The target, a CRM domain-containing protein from Thermoprotei: MSKKLKELKKYCQQRKPDVRIGKAGISEGILKEIDRRLEEQGIVKVKILKAAFNVEKKDRFQIAKEVAEKLGAVLVEVRGKTFTVYREKRARRKNLKPVRE

The starting binder, a nanobody: EVQLVESGGGVVQPGGSLRLSCAASGFTFSTDIMYWYRQAAGIERELIASIGTSGRTYYVDSVKGRFTISRDNSENTMYLQMNSLRAEDTGLYYCTALLVVPPSPDSALFDLYWGQGTLVTVSS

Predicted structure:
């Protein structure tokens, strides 16, 4: 397990869910909310409510993977009825040296 | 051992096309989300496209309509078709795979595995 993943796992296990997926399922609205939080904080813990399972007719892994795929996020953990996604902030400048030819 | 080997990079004129390949080994290719990242001068690595196990694709706005990600599970290979290339597409392109770290009874953990990258240069 990489050092980064270990730190992410510890962080995720210690916090309340940021977002809940309910009876609307994997809606455009919930995807926009998760996307916004990913842009702000880079990591989002999601709770899957019972109603979401009924509406989506998918298990927790299928729901987690679909959310990650739709948002271009990295799935970090699936635990109980929660999952955590991570995404580095898009295209921002840093003091990194370019790779040439 | 997990290995991801990118190929197909090179020098091309603006408006040109390139097709990148990522040969994968050491894991069950068909069960994982795969991604293309790129890194340009002075910028952090950025996700540009992903493809899920069901074939669902994701593209960032800057490449949507110009790049097409695909996978061939029988050949353990992912591709990136890059059309209408622009100078800003210049960079090192990485193949990545999201793999399950050894499972525990109550959770599944995931981590990204990275290739070495293939260089794409778009210049007139």
């Amino acid at each position: 397990m990489s050092k980064k993943l270990k730190e992410l796992k510890k962080y995720c296990q210690q916090r309340k869910p940021d977002v809940r997926i309910g009876k609307a399922g994997i809606s455009e609205g919930i995807l926009k909310e998760i996307d916004r939080r990913l842009e702000e904080q880079g990591i989002v813990k999601v709770k899957i409510l019972k109603a979401a399972f009924n509406v989506e007719k998918k298990d927790r892994f299928q729901i987690a993977k679909e959310v990650a795929e739709k948002l271009g996020a990295v799935l970090v953990e699936v635990r109980g009825k929660t999952f955590t996604v991570y995404r580095e902030k898009r295209a921002r400048r840093k003091n990194l040296k370019p790779v040439r030819e | 051992e997990v290995q991801l080997v990118e190929s197909g990079g090179g020098v091309v004129q603006p408006g040109g096309s390139l097709r990148l390949s990522c040969a994968a080994s050491g894991f069950t290719f068909s069960t994982d989300i795969m991604y293309w990242y790129r890194q340009a001068a002075g910028i952090e690595r950025e996700l540009i496209a992903s493809i899920g196990t069901s074939g669902r694709t994701y593209y960032v706005d800057s490449v949507k309509g110009r790049f097409t990600i695909s996978r061939d599970n029988s050949e353990n290979t992912m591709y990136l078709q890059m059309n209408s290339l622009r100078a800003e597409d210049t960079g090192l392109y990485y193949c990545t795979a999201l793999l399950v770290v050894p499972p525990s009874p109550d959770s599944a953990l995931f981590d990204l595995y990275w290739g070495q990258g293939t260089l794409v240069t778009v210049s007139s």

The site spans a target helix bearing F61, K65, E69 and K70, a turn at G72 and A73, and a strand from V74 to R79. The binder's CDR1 and CDR2 loops meet the helix and turn, while CDR3 pairs with the strand through backbone hydrogen bonds. Numbering is sequential along each chain, not by an antibody scheme.

All structures and effects on binding here are computed, and none is measured. Each design mutates the reference, the best binder so far, which is initially the starting nanobody.

## Design 1

Problem: What do Y35M in CDR1 and F110D in CDR3 do?

Solution: They are predicted to impair binding severely. In the reference, Y35 hydrogen-bonds to the backbone of target A73, and F110 lies against target L75 and V76. The mutant has no reliable pose, but losing both rings and putting a charge beside nonpolar residues is plausibly costly.

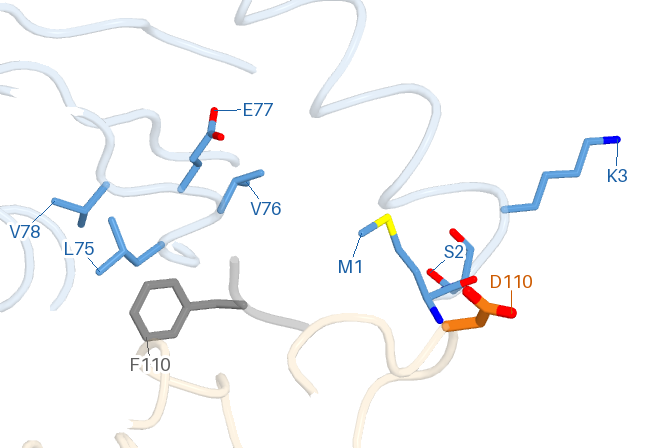
F110D is overlaid on the reference pose near target L75 and V76, with the old side chain gray, the new one orange and target residues blue. Only one of the repeated predictions is pictured each time, with dashes for its possible hydrogen bonds; the text goes by what most predictions agree on, which may be fewer bonds.

## Design 2

Problem: How does the binder fare with I33T in CDR1 and D106E in CDR3?

Solution: Predicted binding is weaker, and the pose is uncertain. Binder I33 rests against target K65 and E69, whereas D106 only grazes the target around R79. Threonine may offer too little hydrocarbon to cover the helix, though the longer acid could also contribute.

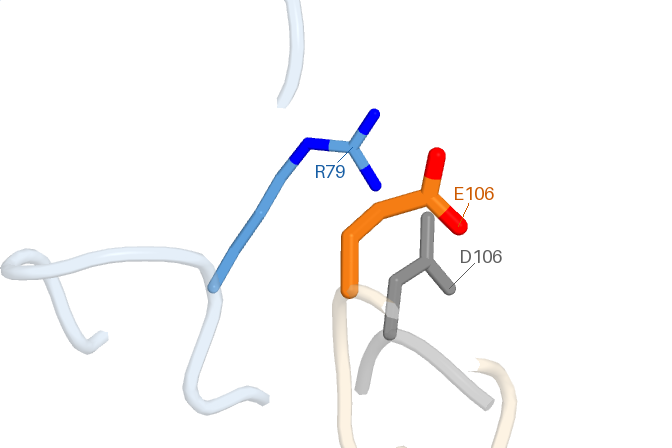
D106E is shown beside target R79.

## Design 3

Problem: What follows from Y35L with R56W in CDR2?

Solution: The modelled interaction gets weaker, with no dependable placement. Leucine cannot reproduce the tyrosine's hydrogen bond to target A73, and tryptophan cannot keep the salt bridge from binder R56 to target E69. Either loss could matter.

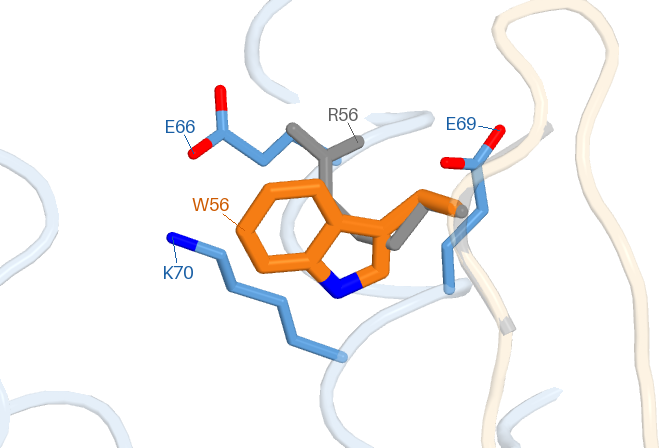
R56W is overlaid on the reference pose near target E66, E69 and K70.

## Design 4

Problem: What is the effect of Y58S in CDR2 with F110L?

Solution: The pair is predicted to be strongly deleterious. Binder Y58 covers target L71 and G72 and hydrogen-bonds to target R90, a reach that serine lacks. Leucine keeps position 110 nonpolar but loses the flat ring. The new contacts are unresolved, so reduced packing is only a likely cause.

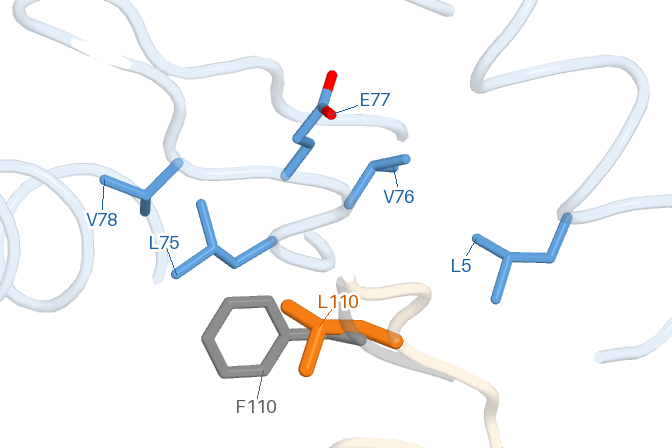
F110L is overlaid on the reference pose beside target L75 to V78.

## Design 5

Problem: How do Y58R and the CDR3 mutation L112K affect binding?

Solution: They are predicted to diminish it sharply, leaving no trustworthy pose. Positive charges replace the ring over target L71 and G72 and the leucine against target V74. Charged groups are costly to withdraw from water, which may make them poor partners for these residues.

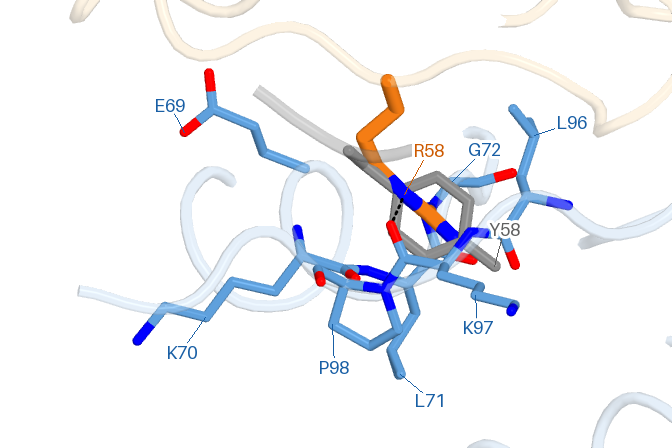
Y58R is shown with target E69 to G72.

## Design 6

Problem: What happens with G52S in CDR2 and L112A?

Solution: Predicted binding is much weaker, and the binder cannot be placed reliably. Alanine probably falls short of target V74, which L112 touches. Binder G52 only brushes target E69, but adding a side chain might crowd or reshape its loop.

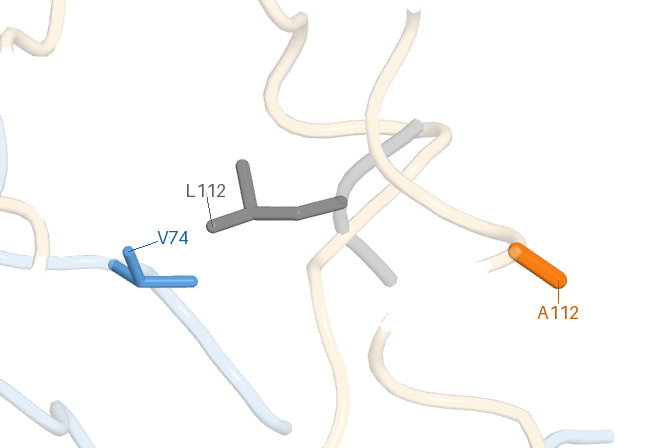
L112A is overlaid on the reference pose beside target V74.

## Design 7

Problem: What comes of G52R with S107T in CDR3?

Solution: The modelled interaction gets far weaker, with no clear pose. Binder S107 lies against target E77 and R79, and threonine adds just a methyl group. Replacing glycine with arginine is the more drastic change and the likelier cause, despite the opposite charge of nearby target E69.

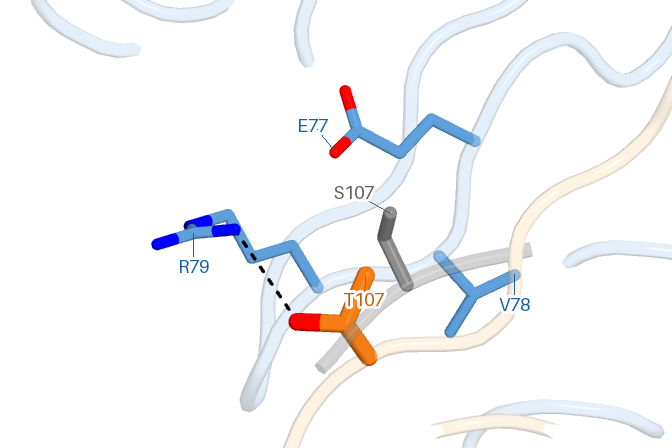
S107T is shown with target E77, V78 and R79.

## Design 8

Problem: How do R56K and F110M compare with the reference?

Solution: They are predicted to impair binding greatly. Lysine retains the charge that pairs with target E69, and methionine the nonpolar character that suits target L75 and V76, yet no convincing pose emerges. Shape may matter as much as chemical class at one or both positions.

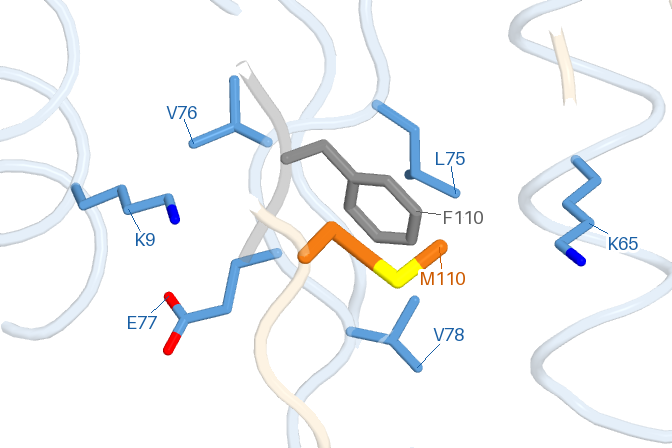
F110M is shown with target K65 and L75 to V78.

## Design 9

Problem: What do I33L and G52N do together?

Solution: They are predicted to be deleterious, and the bound arrangement is unclear. Both positions face target E69. Leucine branches differently from isoleucine and asparagine adds bulk, so either might disturb the fit against the helix.

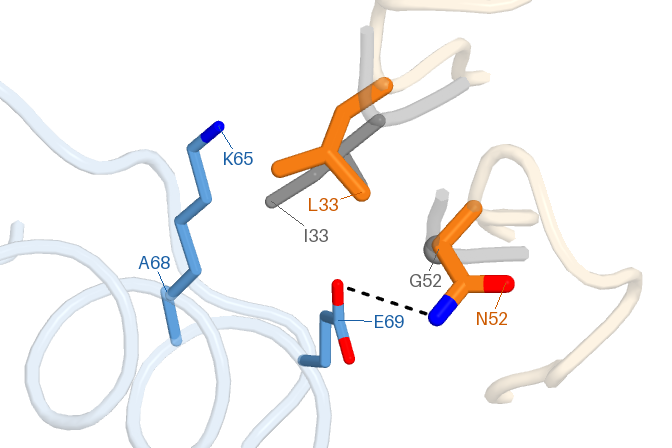
I33L and G52N are shown with target K65, A68 and E69.

## Design 10

Problem: What is the result of A108E and D111Q in CDR3?

Solution: Predicted binding is weaker, so the starting nanobody remains the reference. Its A108 touches target F61 and pairs with the backbone of target V78, while D111 skims target S2 and L5. Glutamate may sit poorly by the aromatic ring, but no reliable pose supports that inference.

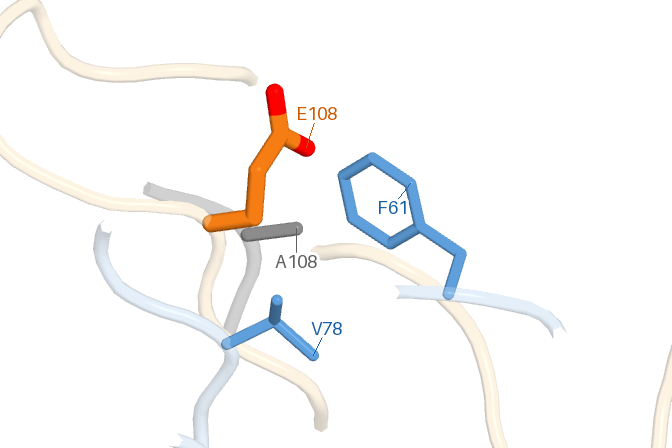
A108E is shown with target F61 and V78.

## Design 11

Problem: How does the binder respond to R56Y and A108R?

Solution: The pair is predicted to improve binding, and this design becomes the reference. Y56 lies against target E69 and K70, giving up the salt bridge to the former but removing a like charge beside the latter. R108 keeps alanine's contact with target F61 and backbone bond to V78.

The pose also shifts, and binder T31 gains a backbone hydrogen bond to target K65. Reduced repulsion and better seating may both help, but neither mutation can be credited alone.

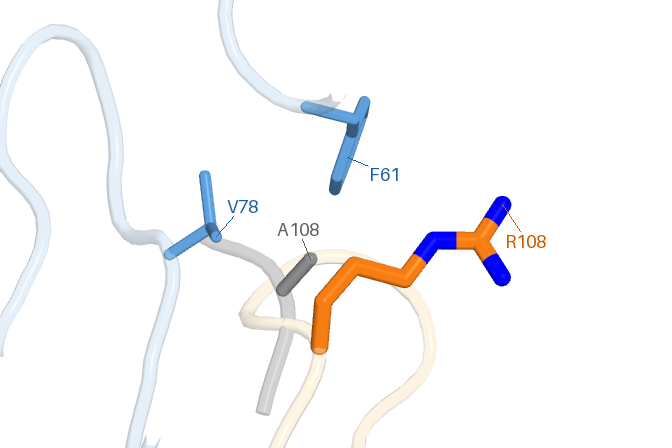
A108R is shown with target F61 and V78.

## Design 12

Problem: What follows from adding T53S in CDR2 and F110Y?

Solution: The modelled interaction gets stronger, and both mutations join the reference. S53 preserves threonine's hydrogen bonds to target E69. Y110 preserves phenylalanine's packing against target L75 and V76 and its backbone bond to V76. The pose shifts, but these unchanged contacts do not explain the gain.

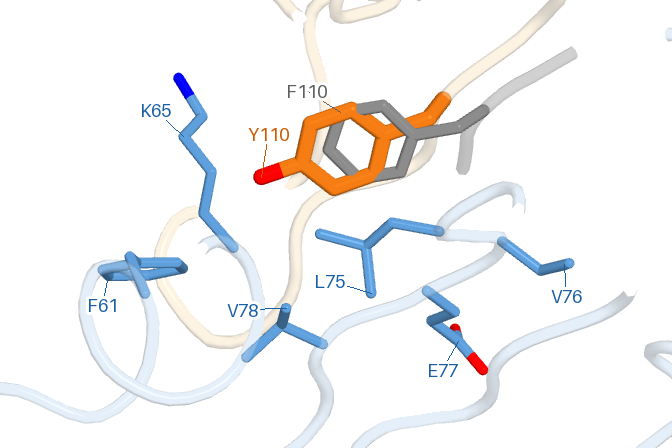
F110Y is shown with target F61, K65 and L75 to V78.

## Design 13

Problem: What do S107T and L109I do in CDR3?

Solution: They are predicted to be roughly neutral, and neither is kept. T107 touches target E77 as well as R79, whereas serine in this reference reaches only R79. I109 largely loses leucine's packing against target M1, K9 and E77. A gain and a loss may cancel.

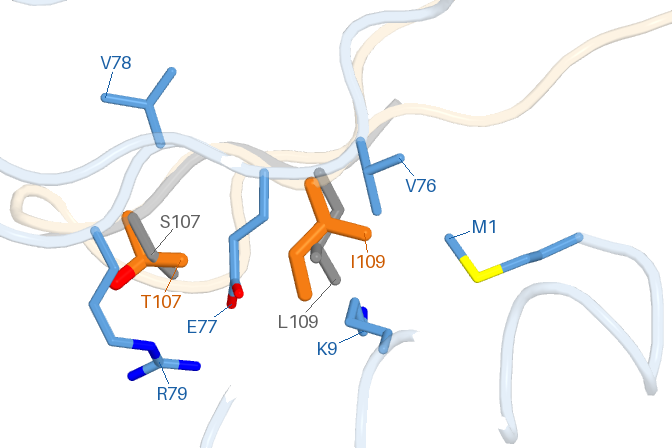
S107T and L109I are shown with target M1, K9, E77 and R79.

## Design 14

Problem: What is the effect of Y56F with R108L?

Solution: Predicted binding is far weaker. F56 still touches target K70 but loses E69, and binder I33 loses its packing against target K65. L108 retains the contacts with target F61 and V78. The tyrosine hydroxyl may help seat the binder on the helix, although removing arginine's charge could matter too.

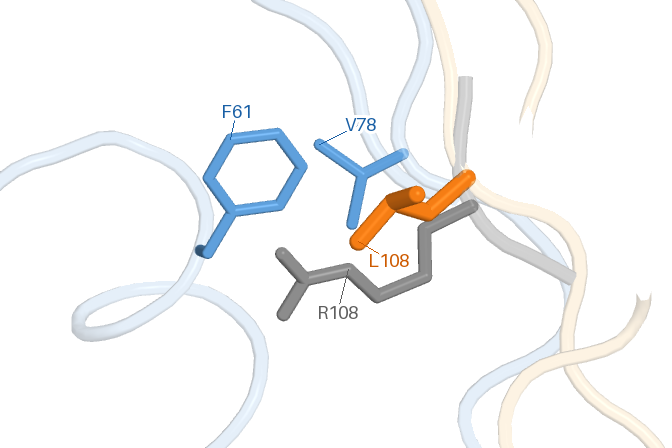
R108L is shown with target F61 and V78.

## Design 15

Problem: How does the binder fare with I33R and D111F?

Solution: These mutations are predicted to diminish binding greatly, and the pose becomes uncertain. Arginine brings bulk and charge to where I33 fits against target K65 and E69, and the lysine may repel it. Phenylalanine removes the carboxylate of D111, which in this reference hydrogen-bonds to the backbone of target M1.

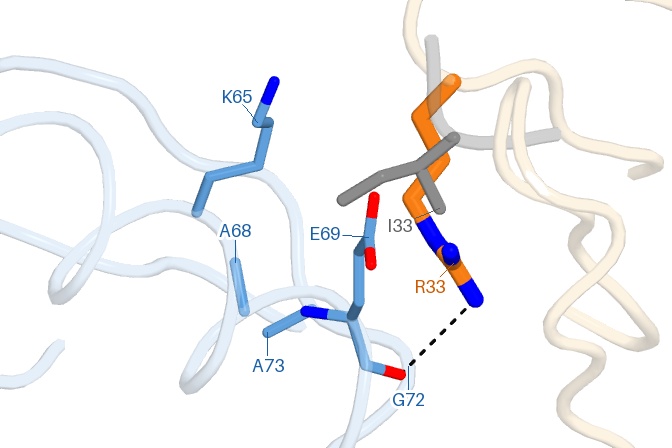
I33R is shown with target K65, A68 and E69.

## Design 16

Problem: What happens when I33T accompanies L98Q in CDR3?

Solution: The combination is predicted to be highly deleterious. T33 trades packing against target K65 and E69 for a hydrogen bond to E69. Q98 keeps leucine's contact with target L75 and bonds to its backbone, while binder Y110 gains a backbone hydrogen bond to target K9. These bonds may not repay the lost packing and the cost of burying polar groups.

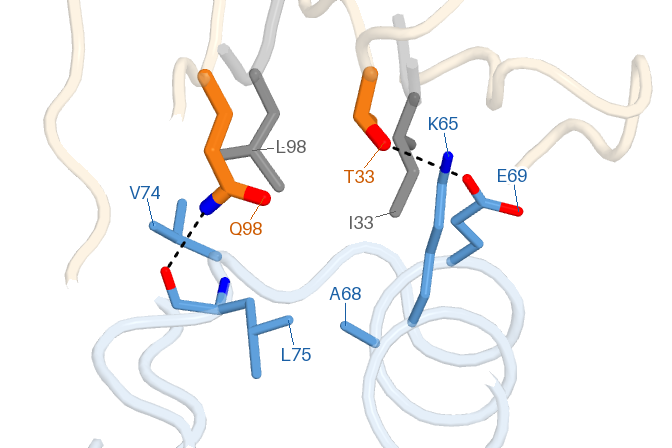
L98Q and I33T are shown with target K65, E69, V74 and L75.

## Design 17

Problem: What comes of P103S and S107T in CDR3?

Solution: They are predicted to boost binding, and both enter the reference. T107 again adds target E77 to its contact with R79, while position 103 has no lasting target contact before or after. Binder E46 gains a salt bridge to target R90, and binder D106 a hydrogen bond to the backbone of target G80. Binder L47 and L109 lose contact with target G72 and K9, respectively.

Removing proline may let CDR3 settle differently, but neither mutation is tested alone.

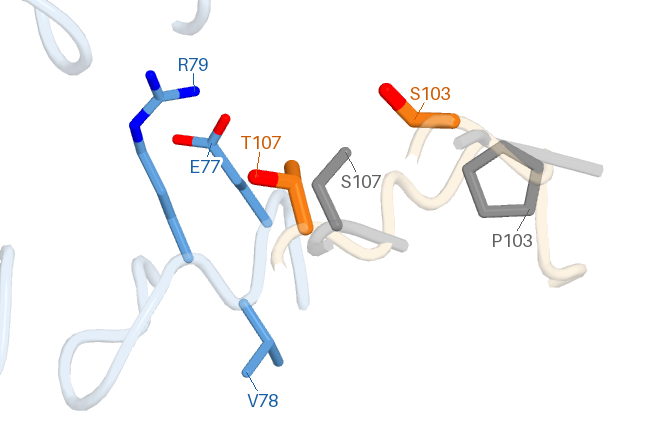
S107T and P103S are shown with target E77, V78 and R79.

## Design 18

Problem: What do L98Q and L109I do together?

Solution: The modelled interaction gets weaker, so the reference stands. Q98 again bonds to the backbone of target L75 and also touches V74. Binder S53 gains a hydrogen bond to target K65, and binder Y110 a contact with target E77. However, I109 only grazes E77, and binder I33 loses its packing against K65. Those losses may outweigh the additions.

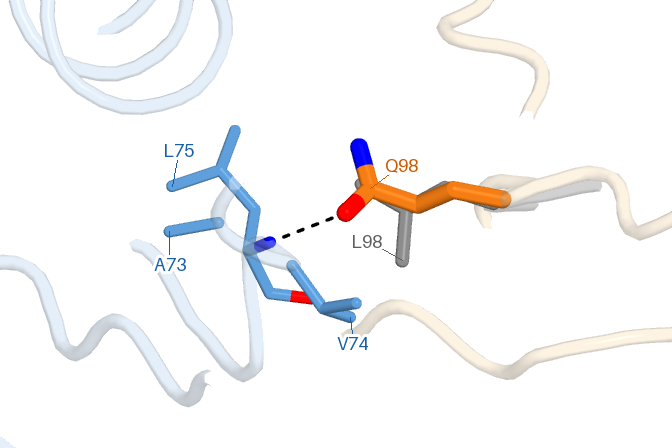
L98Q is shown with target A73, V74 and L75.

## What the target wants

The best binder overall is design 17: EVQLVESGGGVVQPGGSLRLSCAASGFTFSTDIMYWYRQAAGIERELIASIGSSGYTYYVDSVKGRFTISRDNSENTMYLQMNSLRAEDTGLYYCTALLVVPSSPDTRLYDLYWGQGTLVTVSS

It carries T53S, R56Y, P103S, S107T, A108R and F110Y. Its predicted binding is much stronger than that of the starting nanobody, and its interface is modelled with confidence.

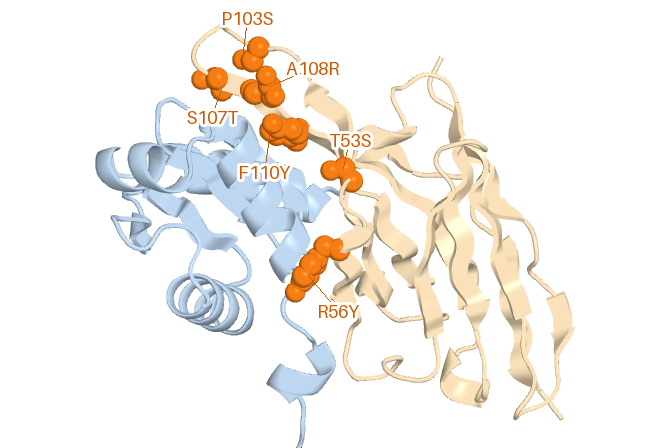
The final complex is shown with the target pale blue, the binder pale orange and the mutated side chains as orange spheres.

Along the target strand, the predictions favor backbone pairing from binder positions 108 and 110 to target V78 and V76. The preferred side chains are arginine at 108, against target F61, and an aromatic ring at 110, tyrosine in the best design. Binder leucines 98, 109 and 112 cover target L75, E77 and V74, respectively. Binder T107 meets target E77 and R79, while the binder's acidic D106 and E46 pair with target R60 and R90.

At the helix and turn, the predictions favor isoleucine at binder position 33, glycine at 52, small hydroxyl side chains at 53 and 54 for target E69, and tyrosines at 35, 56 and 58. They disfavor removing those rings, enlarging position 52, or exchanging nonpolar packing for charges or extra hydrogen bonds. Because every design changes two residues, each single-position preference remains an inference.